The starting design is a 118-residue nanobody directed against a thioredoxin-like fold domain-containing protein from an Actinomycetota bacterium. All structures and binding outcomes described here are computed, and none has been measured.

Target sequence: MTKMEILHMPGCSCCNQAIGYAENLKKEFDLEVETIDMTKNPEVVDKYNIRTSPGIVINGKLVSIGETTEQDMRKLLQEEQSK

Starting design: QVQLQESGGGLVQAGGSLRLSCAASGTSISDNAMGWYRQAPGKEREFVATIDRDGSTDYADSVKGRFTISRDNAKNTVYLQMNSLKPEDTAVYYCAVLNTRGPRLFYWGQGTQVTVSS

Numbering is sequential along each chain, not by an antibody scheme. The binder engages largely through its framework and CDR3. Framework Y37 hydrogen-bonds to the backbone of target T39, E44 and W108 rest on target E43 and V45, and R45 forms a salt bridge with target D46. Target K40 packs against binder F47 and pairs with D58 of CDR2. In CDR3, L98, R104 and L105 meet target T39, C12 and T52, respectively, while F106 covers target M38, T39 and V45. Each variant is compared with the reference, the best design up to that point.

For T100P, in CDR3, the predicted verdict is improved binding. Threonine only grazes target P10, whereas proline, in a shifted pose, packs on target M9 and makes backbone hydrogen bonds to T52 and S53. Its ring may hold the loop in a shape that suits this surface, outweighing the loss of the R45 salt bridge. T100P enters the reference.

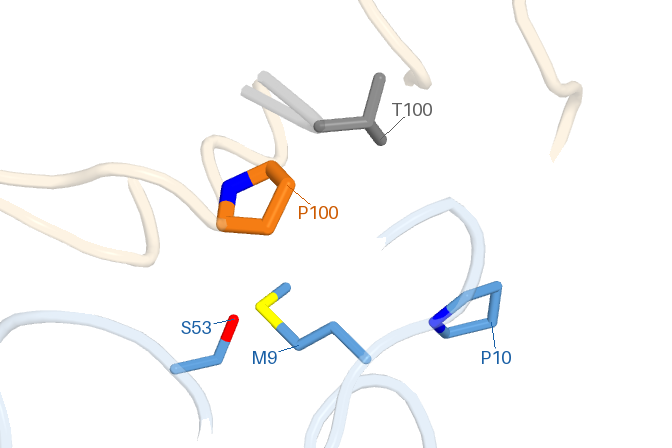
T100P near target M9, P10 and S53, with the old binder laid onto the new pose (old side chain gray, new one orange, target residues blue). These views use one predicted model apiece and draw its polar contacts as dashes; a bond that most other predictions lack is treated as absent in the text.

When L105I is modeled, the stability of the complex is essentially unaffected. Leucine packs on target M9, M38, V45, I50, R51 and T52. Isoleucine gives up V45 and I50 but adds S53 and a backbone hydrogen bond with R51. The R45 salt bridge returns while P100 loses its hydrogen bonds, so gains and losses appear to cancel. Leucine stays.

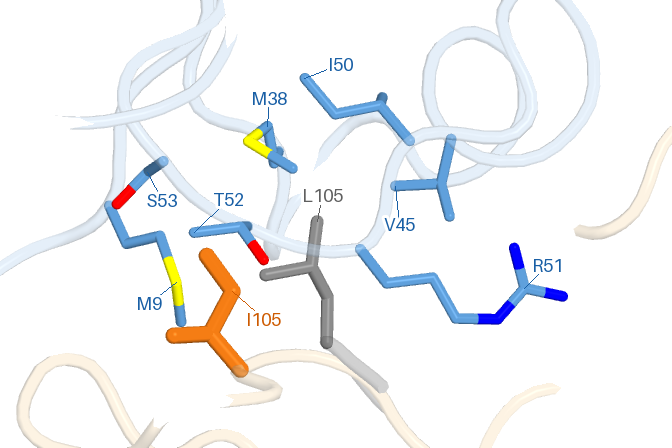
L105I among target M9, M38, V45 and I50 to S53.

The sequence containing P103S/L105F is predicted to bind more loosely. Position 103 makes only marginal contact with either side chain. F105 merely brushes target R51 and T52, the pose shifts, and P100 leaves target M9. The aromatic ring may fit poorly in leucine's place, although losing the proline at 103 could also contribute.

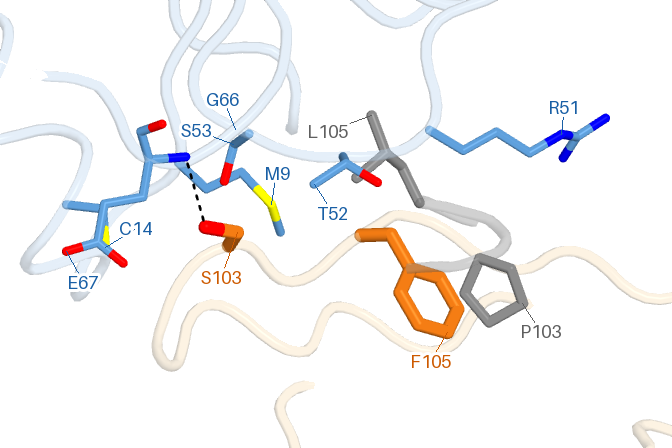
P103S/L105F near target M9, R51, T52 and S53.

The computed affinity conferred by F106Y trails that of the reference by a wide margin. F106 packs on target P42 and V45, and the tyrosine variant yields no reliable pose. The added hydroxyl is plausibly hard to accommodate against this nonpolar patch.

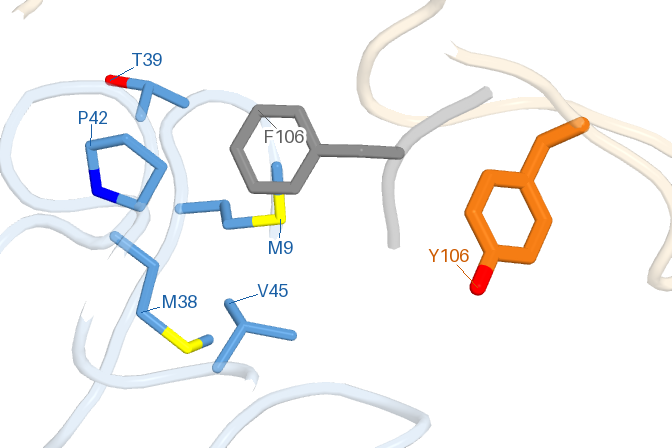
F106Y laid onto the earlier pose, beside target M38, P42 and V45.

After L98N/F106N, the binder is expected to show a large loss in affinity. L98 normally lies on target M9 and T39, and F106 on P42 and V45. With polar amides replacing both hydrophobic side chains, the binder cannot be placed with confidence. The two effects are not separable.

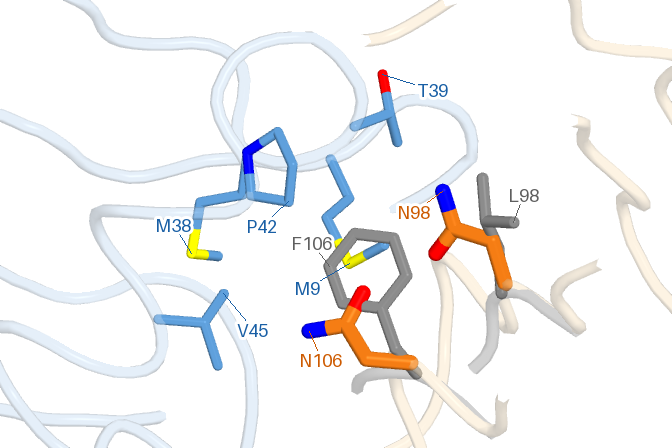
L98N/F106N laid onto the earlier pose, beside target M9, T39, P42 and V45.

In the case of R101E/L105N, predicted binding improves. N105 packs less widely than leucine but hydrogen-bonds to target S53 and the R51 backbone, which suggests that a small amide suits this polar loop. E101 loses arginine's backbone hydrogen bond to target T52 and barely reaches G11. P100 gives up its hydrogen bonds, and the R45 salt bridge is restored. Neither change can be credited alone, and both are carried forward.

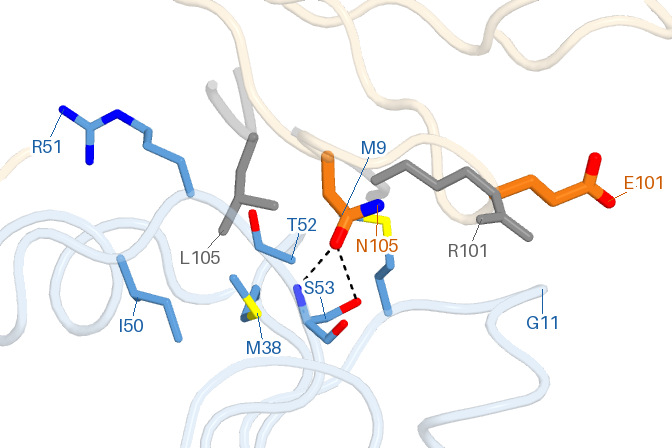
R101E/L105N near target M9, G11, R51, T52 and S53.

For D58N/P100R, the modeled verdict is much weaker binding, and no dependable pose emerges. D58N removes the charge that pairs with target K40. P100R puts a long, charged side chain where proline now sits against target M9, G11 and C12. Either could be responsible.

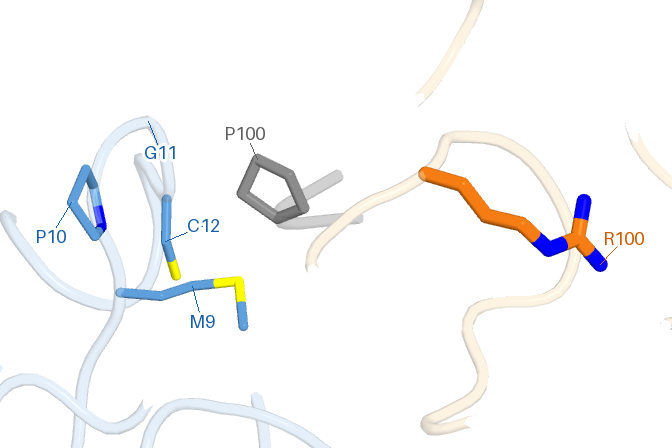
P100R laid onto the earlier pose, beside target M9 to C12.

When N99A is modeled, the complex is destabilized. N99 hardly touches target M9, and alanine makes no consistent contact, yet neighboring P100 loses its packing on target M9, G11 and C12. The asparagine probably acts indirectly by supporting the loop.

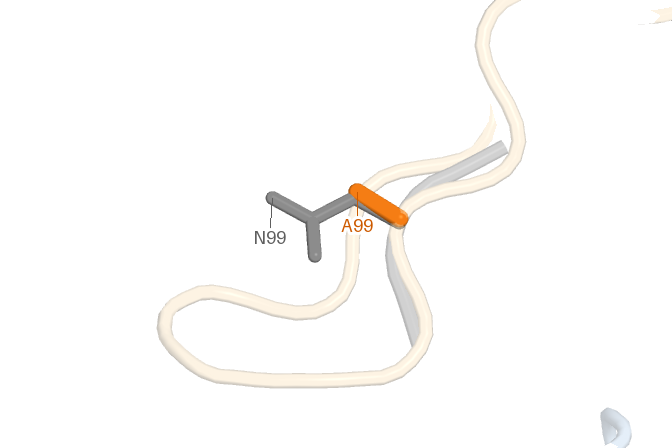
N99A, with no target residue close enough to be drawn.

The sequence containing N32Y/A33P, in CDR1, is predicted to bind more tightly. Neither position makes a lasting contact with the target before or after. Elsewhere, L98 gains packing on target M9 and N105 on R51, while F106 loses T39 and a backbone hydrogen bond with R51. The contacts do not clearly explain the gain, which may reflect an indirect effect on CDR3. Both changes join the reference.

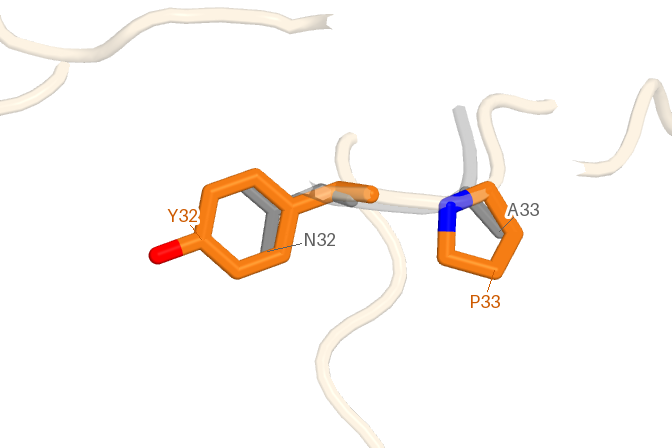
N32Y/A33P, with no target residue near enough to be drawn.

The predicted affinity conferred by R104Y/N105T falls far below that of the reference. R104 lies close to the like-charged target R51, and tyrosine replaces that contact with packing on C12, C14 and S53 and hydrogen bonds to S13 and S53. T105, however, loses asparagine's hydrogen bonds, and P100 leaves target C12. The new contacts apparently do not make up for those lost.

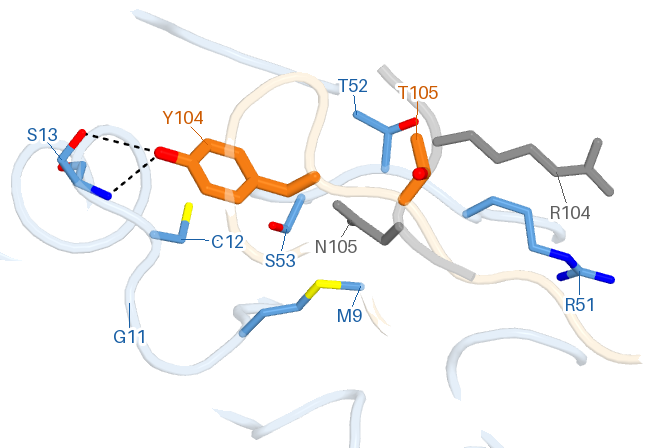
R104Y/N105T near target M9, C12, S13 and R51 to S53.

After F106M, the binder is expected to lose much of its affinity. Phenylalanine at this stage packs on target M9, M38 and V45, whereas methionine keeps only M9, and N105 loses packing on target R51 and S53. Taken with F106Y, this suggests that the site needs both the shape and the nonpolar character of a phenyl ring.

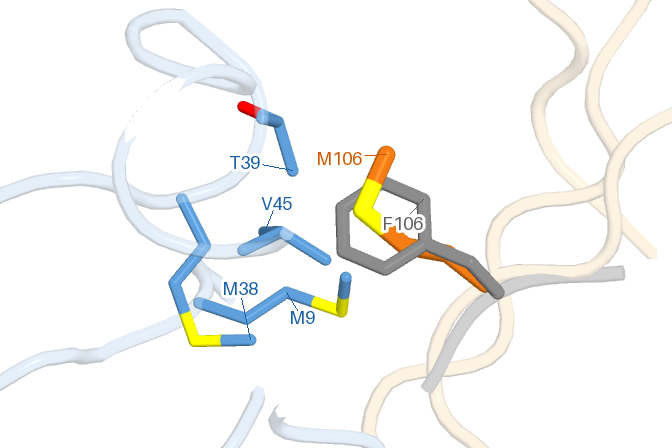
F106M beside target M9, M38, T39 and V45.

With G102L/R104K, computed binding worsens sharply. G102 skims target T52, but leucine finds no stable contact, and K104 keeps the positive charge while scarcely touching target R51 and T52. L98 loses target M9, and N105 its packing on R51. The loop may need glycine's backbone freedom, though the pair does not isolate that effect.

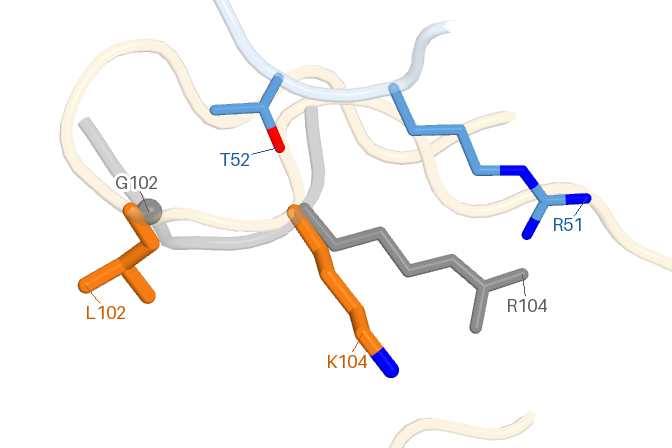
G102L/R104K near target R51 and T52.

For N99Y/P100F, the predicted verdict is far poorer binding. Neither aromatic side chain settles on the target, so proline's packing on target M9, G11 and C12 disappears. The backbone hydrogen bonds from P103 to target T52 and from N105 to R51 also go, suggesting that the disturbance spreads along CDR3.

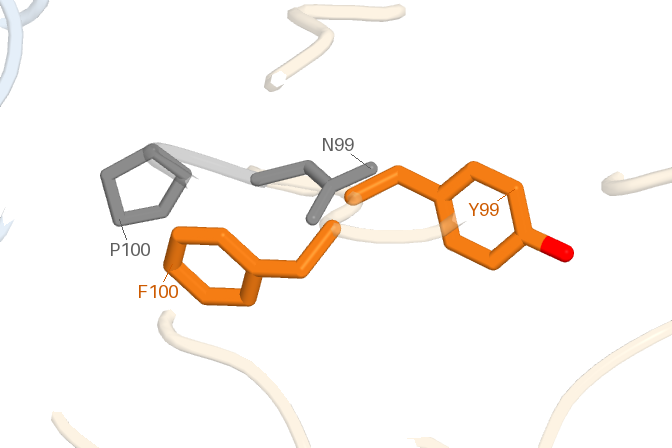
N99Y/P100F, with the old binder laid onto the new pose and no target residue close enough to be drawn.

When N99I/E101L is modeled, the complex is strongly destabilized. I99, like asparagine, only grazes target M9. In the reference, E101 hydrogen-bonds to the backbone of target S13, which a leucine side chain cannot do, and L101 makes no steady contact. L98 and F106 both lose target M9. The lost bond and altered loop support may each contribute.

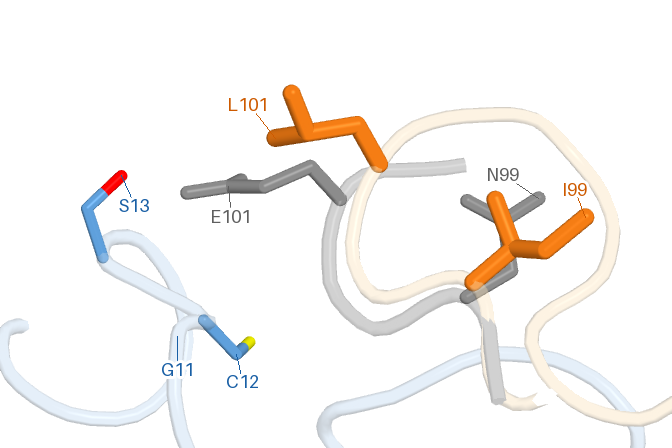
N99I/E101L near target G11, C12 and S13.

The sequence containing D58N/P100N is predicted to bind far more loosely and gives no trustworthy pose. It again removes both the charge facing target K40 and the proline against M9, G11 and C12. A smaller, neutral residue at 100 does not rescue the pair, and the cost of D58N alone remains unknown.

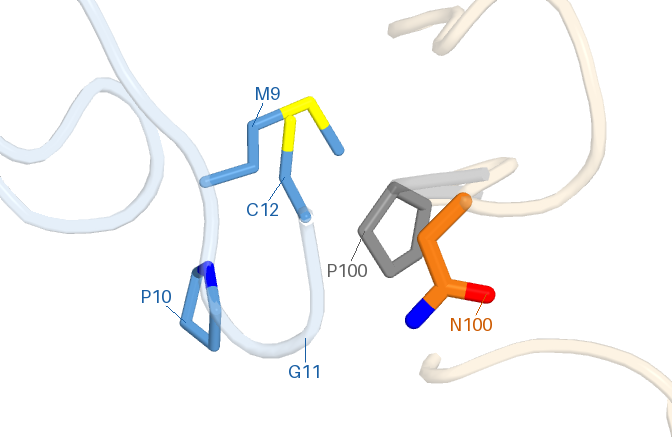
P100N beside target M9, P10, G11 and C12.

The modeled affinity conferred by R104W/N105T trails that of the reference. Tryptophan removes the like charge near target R51 but makes only glancing contact. T105 retains backbone hydrogen bonds with target R51 and S53, yet packs less widely than asparagine and lacks its further bond to S53. That partial retention may explain why the loss is milder than with R104Y/N105T.

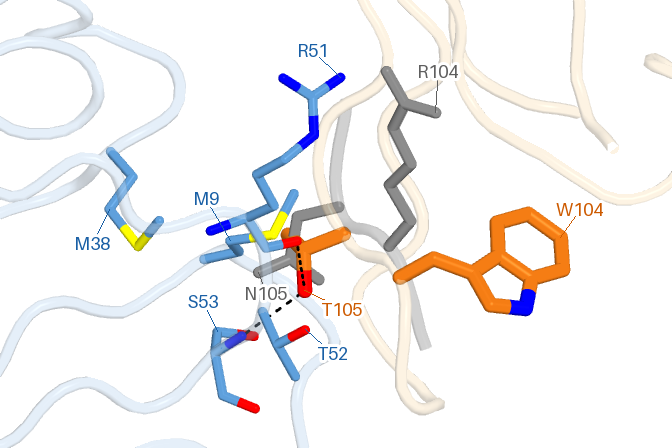
R104W/N105T near target M9, M38, R51, T52 and S53.

After P100L, the binder is expected to show a steep loss in affinity. Leucine keeps none of proline's packing on target M9, G11 and C12. L98 also loses target M9, and N105 its packing on R51 and T52. This single change suggests that proline contributes through its compact ring and constrained backbone, which hydrophobicity alone cannot replace.

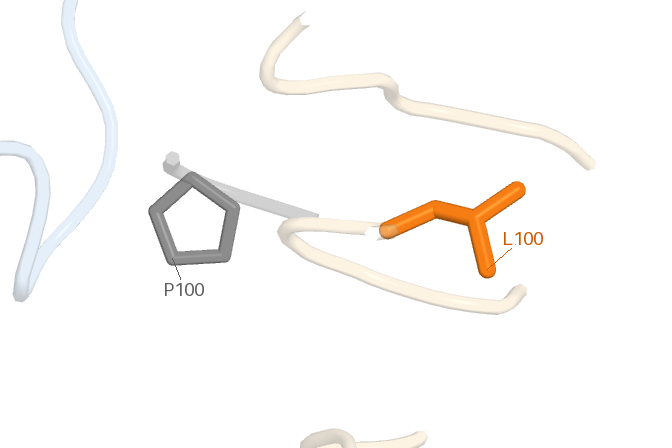
P100L, with the old binder laid onto the new pose and no target residue near enough to be drawn.

The best design overall carries N32Y/A33P/T100P/R101E/L105N. Its interface is modeled with confidence, and its predicted binding is far better than that of the starting design.

Final design: QVQLQESGGGLVQAGGSLRLSCAASGTSISDYPMGWYRQAPGKEREFVATIDRDGSTDYADSVKGRFTISRDNAKNTVYLQMNSLKPEDTAVYYCAVLNPEGPRNFYWGQGTQVTVSS

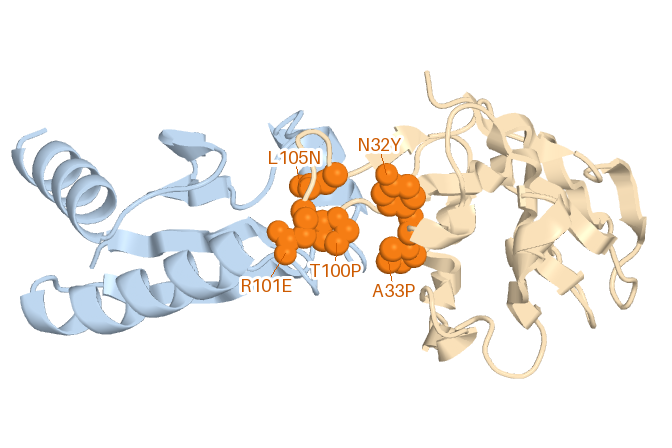
The whole final complex, with the target pale blue, the binder pale orange and side chains that differ from the start as orange spheres.

Against this target, the predictions favor a CDR3 that gathers around target M9. Binder position 100 is best served by proline against M9, G11 and C12, and position 106 by phenylalanine over M9, M38 and V45, with L98 alongside. An asparagine at 105 that hydrogen-bonds to the target R51–S53 loop is favored together with a glutamate at 101 that reaches the S13 backbone. Y32 with P33, and N99, appear to help indirectly. The final model also keeps binder Y37 on target T39, R45 paired with D46, and F47 and D58 on K40, although none of these is tested alone.

The predictions disfavor replacing P100, putting a polar or flexible side chain at 106, and adding hydrophobic bulk at 99 to 102. Aromatic residues at 104 paired with threonine at 105 also fare poorly, even though they remove the like charge near target R51. Preserving the shape of the loop appears to matter more than adding side-chain size.